Scientist: The target is a putative periplasmic protein from Pseudomonadota. Its site combines helical surface with loops, and the binder is an 81-residue minibinder.

Target sequence: MKHCKVLPLLVLLASCSSADESTTDCSDALTTQQINACTGAQQEQTEARLNAVYQQLMDQLAAPDAGLDNAKAVQGQVRAAQRLWLAYRKADCDAQFSLYAGGSIRTAVYLNCMEARAAQRITELEAYFPY

Starting design: NEAENERIFQEWKAKIQKTLGELVAKMKAAGATEKEFKKELAKEVKKLRDEIRAEVKDPALQKRTLEFLFKERIEAQKAFH

This is the structural model for those sequences.
Amino acid sequence: MKHCKVLPLLVLLASCSSADESTTDCSDALTTQQINACTGAQQEQTEARLNAVYQQLMDQLAAPDAGLDNAKAVQGQVRAAQRLWLAYRKADCDAQFSLYAGGSIRTAVYLNCMEARAAQRITELEAYFPY
Amino acid sequence: NEAENERIFQEWKAKIQKTLGELVAKMKAAGATEKEFKKELAKEVKKLRDEIRAEVKDPALQKRTLEFLFKERIEAQKAFH
Repeated sequence: MKHCKVLPLLVLLASCSSADESTTDCSDALTTQQINACTGAQQEQTEARLNAVYQQLMDQLAAPDAGLDNAKAVQGQVRAAQRLWLAYRKADCDAQFSLYAGGSIRTAVYLNCMEARAAQRITELEAYFPY
Repeated sequence: NEAENERIFQEWKAKIQKTLGELVAKMKAAGATEKEFKKELAKEVKKLRDEIRAEVKDPALQKRTLEFLFKERIEAQKAFH
């Protein structure tokens, strides 16, 4: 049953991340709880864009008009790089969280780190095929 | 125009950084607790937010400026820590 419960994360996406544009603007966030919720929504939005950009790159590498004889090999290398990058990001942002241990801001620091790294990664992935 | 919007953003950026930086310095010097600081920070952020909403007419510029204020609020709490 543990595998099936992971799949219902669609319910969490629908209930948590559909907070929409008003939470991503964050202008009304004043309490720690509101700041964390807003920073979390920003991180979720950027993460969704990262995943979309990654998938778009993988599709572009496989496209016939890309003219790549070695598309599968390049896709494998990009996939491996992404997995390593995910591990790196987590470790780096865990360190950021630890620097602010004892302060109420540490969760927002972590989420901002995760989001900023994702935003940077998006530009790196887009640079593979600069259209 | 885009050059004018950039100039307005830079003026707000400087005002936000100065206002919040002075608050951090003042409250650290006074020996304030984190709870006391967060309360005063929330008041100052709300004041700046309301000013930005009232004075910045271009919707994209207003959004950008409010996002900067939110990020600087986080930086202020980091600096107080």

Colleague: The binder's second and third helices face that site. Every structure and outcome here is computed, with no binding measurements behind it.

Scientist: What does the first step, K38E in helix 2, do?

Colleague: Predicted affinity is higher, so this becomes the working design. Lys38 hydrogen-bonds to the target's Thr32 and Ser104, while Glu38 here holds only Ser104. Elsewhere, binder Ile74 gains target Ile35, and other contacts come and go without clearly explaining the gain.

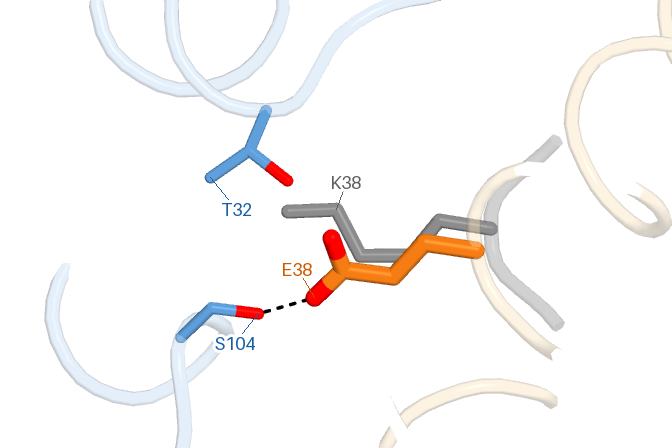
K38E near target Thr32 and Ser104, with the old side chain gray, the new one orange and target residues blue. In every panel, a dashed line is a polar contact in that particular model; some don't hold up in repeat predictions, and the text doesn't count them.

Scientist: And E38A/H81Y?

Colleague: That is less likely to bind, by the model. At the binder's tail, His81 touches target Tyr100, and Tyr81 adds backbone hydrogen bonds to Gly102 and Gly103. But Ala38 cannot bond to target Ser104, which may outweigh those additions.

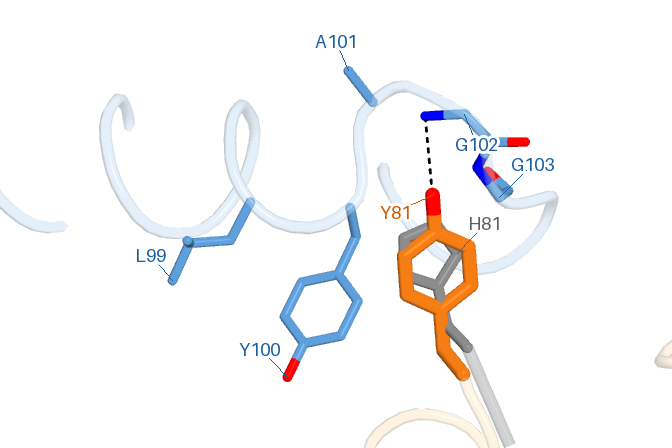
H81Y beside target Tyr100, Gly102 and Gly103.

Scientist: What about T65V/R73Q, both in helix 3?

Colleague: The pair raises predicted affinity and is carried forward. Neither Thr65 nor Val65 steadily touches the target. Gln73 keeps Arg73's contacts with target Ile35 and the Leu30 backbone, adding a bond to the Ala29 backbone. An amide suits exposed backbone, though either mutation could be responsible.

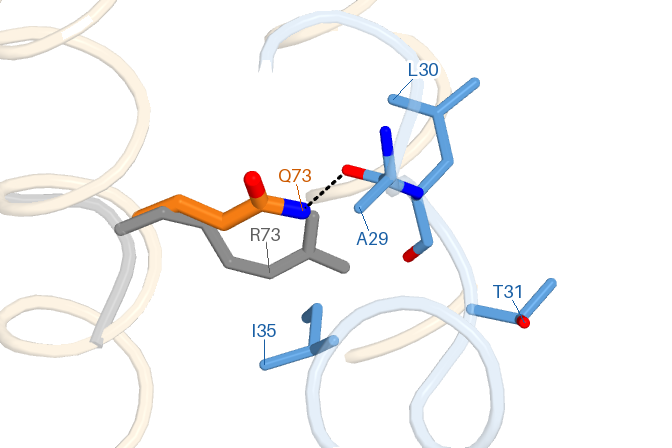
R73Q with target Ala29, Leu30 and Ile35.

Scientist: How does E34N/R49K, in helix 2, fare?

Colleague: It is far less likely to bind, by the model, which cannot place it reliably. In the working design, Glu34 hydrogen-bonds to target Ser104 and Arg49 forms a salt bridge with target Asp28. Shortening both side chains may disturb both ends of the site.

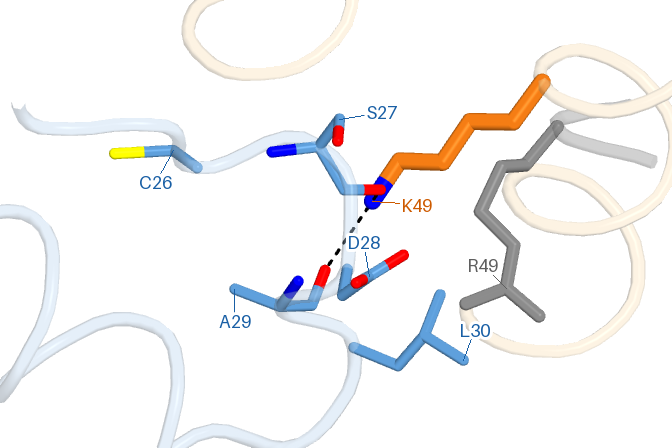
R49K near target Ser27, Asp28 and Ala29.

Scientist: And R49Y alone?

Colleague: Predicted affinity falls sharply, again without a dependable bound structure. Tyrosine cannot replace the salt bridge to target Asp28, and its rigid ring may fit poorly against that loop.

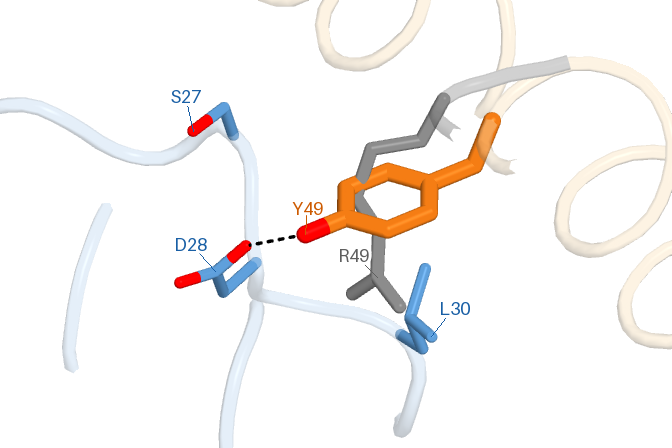
R49Y near target Ser27, Asp28 and Leu30.

Scientist: What comes of A42Q/R53K, also in helix 2?

Colleague: Predicted affinity is lower. Gln42 keeps Ala42's contact with target Leu30 and adds Thr31. Lys53 preserves Arg53's salt bridge to target Asp28 but drops its hydrogen bond to Ser27, suggesting that charge alone may not replace arginine's branched tip.

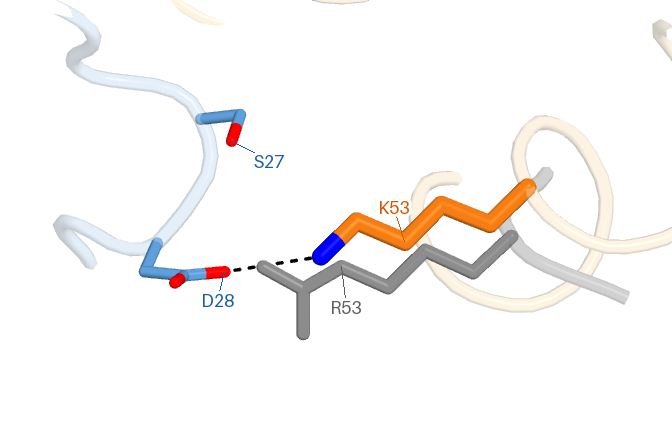
R53K beside target Ser27 and Asp28.

Scientist: Next, R53S/K78V?

Colleague: By the model, it is much less likely to bind, and its position is uncertain. Serine is probably too short for Arg53's partners. Valine also shortens Lys78, which lies against target Tyr100 and Val109 from helix 3, so the blame may be shared.

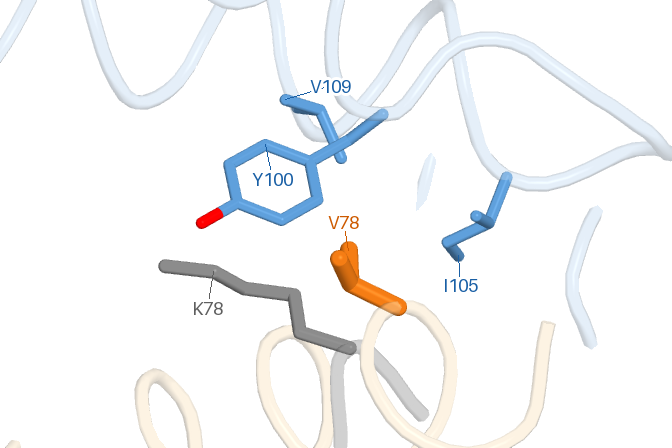
K78V near target Tyr100, Ile105 and Val109.

Scientist: What happens with E34H/H81Y?

Colleague: Predicted affinity is about the same, so the working design stands. His34 loses Glu34's bonds to target Ser104. Tyr81 keeps target Tyr100, reaches Gly103 and bonds to the Ala101 backbone. The gain may offset the loss, or both may matter little.

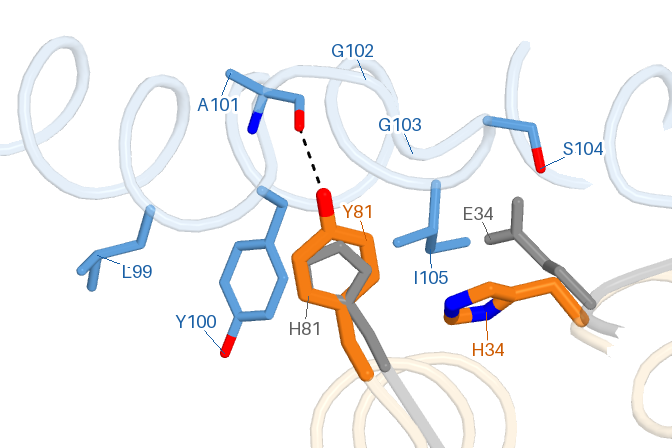
E34H and H81Y along the target stretch from Leu99 to Ile105.

Scientist: And A42V/H81W?

Colleague: The model finds it less likely to bind. Val42 touches target Leu30 as alanine does, while Trp81 spreads from target Tyr100 through Gly103. Binder Gln73 loses its bond to target Ala29, but the cause is unclear. Broader coverage is no guarantee of improvement.

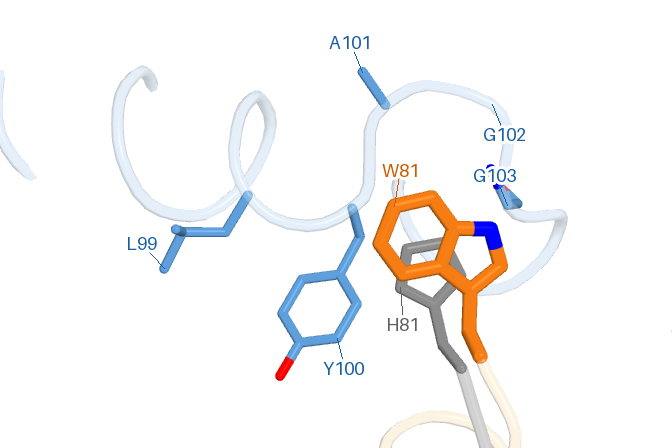
H81W with target Tyr100, Ala101, Gly102 and Gly103.

Scientist: What about I74Q/Q77M, in helix 3?

Colleague: Predicted affinity rises, giving a new working design. Gln74 retains Ile74's contacts with target Ile35 and Ile105 and adds a hydrogen bond to Asn112. Met77, like Gln77, meets target Ile105, but with a greasier side chain. Binder Phe70 also gains target Cys38. Both mutations plausibly help, though neither is isolated.

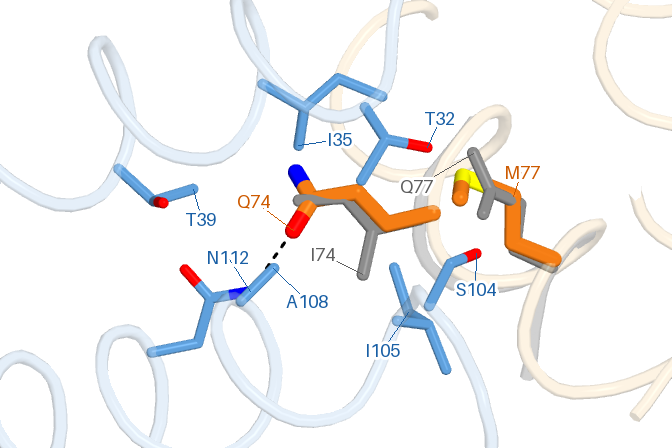
I74Q and Q77M near target Ile35, Ile105 and Asn112.

Scientist: And F70L, on the same helix?

Colleague: It is far less likely to bind, by the model. Phe70 nestles among target Cys26, Ala29, Ile35, Cys38 and Thr39, whereas Leu70 reaches only Cys26. Leucine is hydrophobic too, but apparently too small to fill this patch.

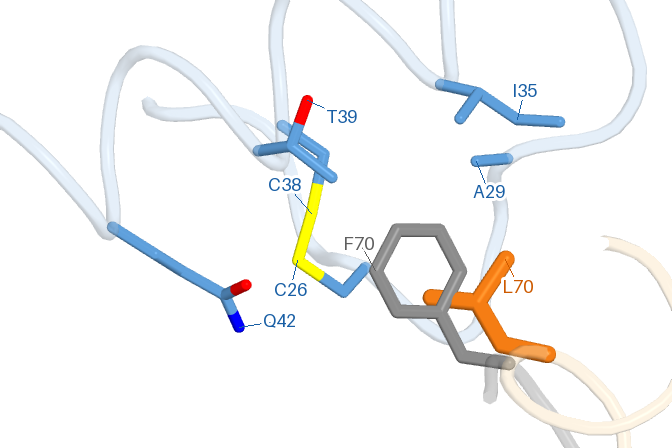
F70L among target Cys26, Ala29, Ile35, Cys38 and Thr39.

Scientist: Where does R49Q/L66F leave things?

Colleague: Predicted affinity hardly moves, and the pair is not kept. Gln49 trades the salt bridge with target Asp28 for backbone bonds to Ser27 and Ala29. In helix 3, Phe66 touches target Ser27 as Leu66 does. So Arg49's charge seems dispensable here, perhaps because other polar bonds replace it.

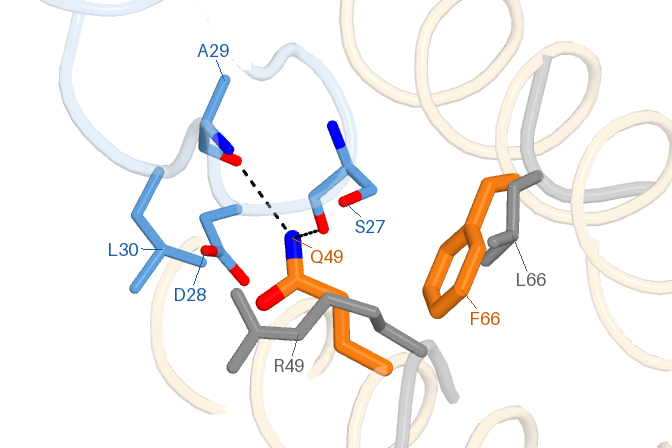
R49Q and L66F around target Ser27, Asp28 and Ala29.

Scientist: How about F70Y?

Colleague: The model rates it about as likely to bind, so Phe70 stays. Tyr70 still covers target Cys26, Ala29 and Ile35, loses Cys38, and hydrogen-bonds to Thr39 and the Ile35 backbone. The ring seems to be what counts, since those bonds bring no net gain.

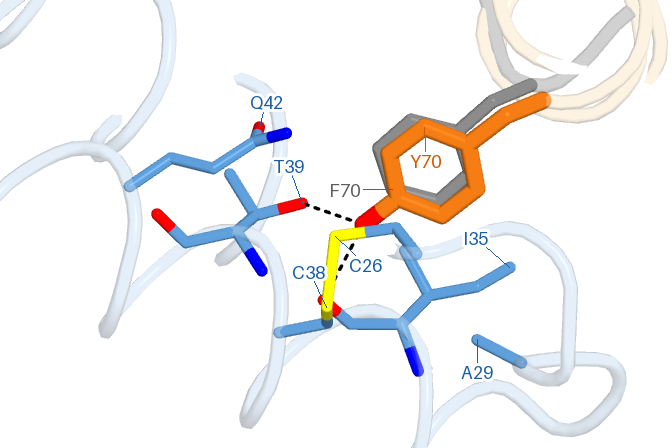
F70Y with target Cys26, Ala29, Ile35 and Thr39.

Scientist: And Q73M/K78V?

Colleague: Predicted affinity drops. Met73 still touches target Ile35 but lacks the amide that bonds to the Ala29 and Leu30 backbone. Val78 keeps target Tyr100 and Ile105 but falls short of Val109. Either loss could account for it.

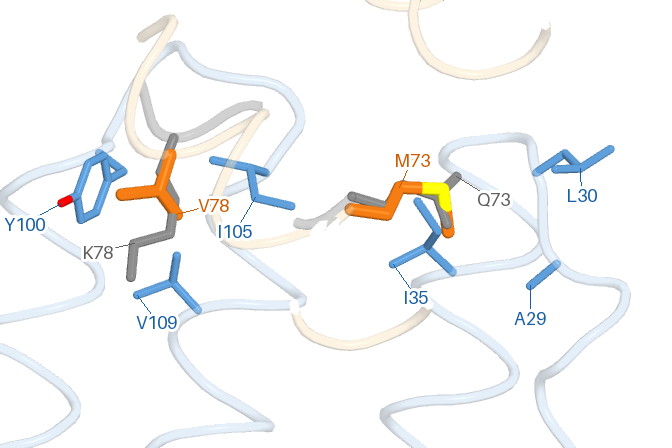
Q73M and K78V with target Ala29, Leu30, Ile35, Tyr100, Ile105 and Val109.

Scientist: What does E38L/R53Q do?

Colleague: Binding is much less likely, by the model. In the current working design, Glu38 hydrogen-bonds to target Thr32 and Ser104, which Leu38 only grazes. Gln53 makes no lasting contact in place of Arg53's bonds to target Ser27 and Asp28. Losing polar anchors at both ends probably explains it.

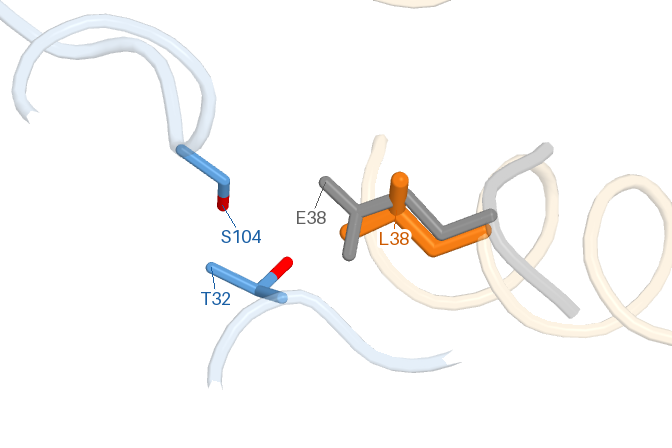
E38L near target Thr32 and Ser104.

Scientist: And K46R/R53M?

Colleague: Predicted affinity is far lower, and no trustworthy complex emerges. Lys46, in helix 2, rests against target Leu30, and arginine's effect there is unknown. Methionine cannot make Arg53's polar bonds. Every replacement of Arg53 fares worse, though always alongside another mutation.

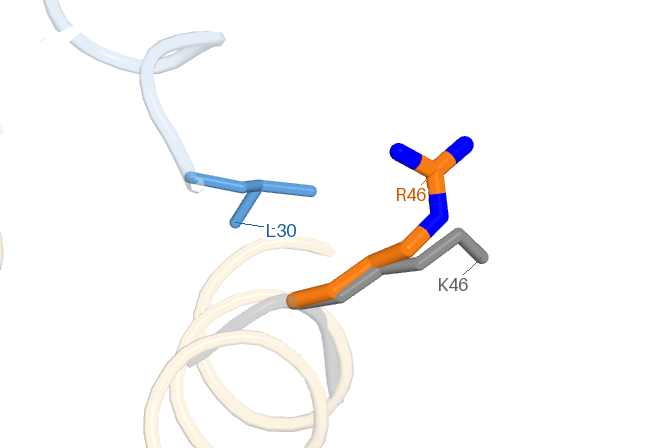
K46R near target Leu30, with the variant laid onto the earlier design's pose.

Scientist: Which design is best overall?

Colleague: The one carrying K38E/T65V/R73Q/I74Q/Q77M. Its predicted affinity is far higher than the starting design's, and its interface is modelled with confidence.

Final design: NEAENERIFQEWKAKIQKTLGELVAKMKAAGATEKEFEKELAKEVKKLRDEIRAEVKDPALQKRVLEFLFKEQQEAMKAFH

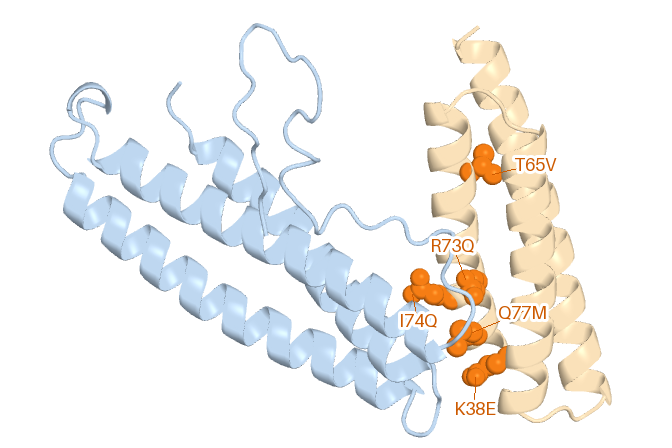
The final complex, target pale blue and binder pale orange, with side chains that differ from the start as orange spheres.

Scientist: So what does this target want from a binder?

Colleague: The predictions favor an aromatic ring at binder position 70, filling the patch around target Cys26 and Ile35. Beside it, they favor Gln73 for the backbone of target Ala29 and Leu30, and Gln74 with Met77 for target Ile105 and Asn112. Lys78 supplies the length to span target Tyr100 and Val109.

On helix 2, they favor Glu38 facing target Thr32 and Ser104, Arg53 facing Ser27 and Asp28, and arginine or possibly glutamine at 49. They argue against leucine at 70, tyrosine at 49, and removing the polar groups at 38, 53 or 73, although that last warning rests on paired mutations. Larger rings at 81 show no net benefit in the combinations tried.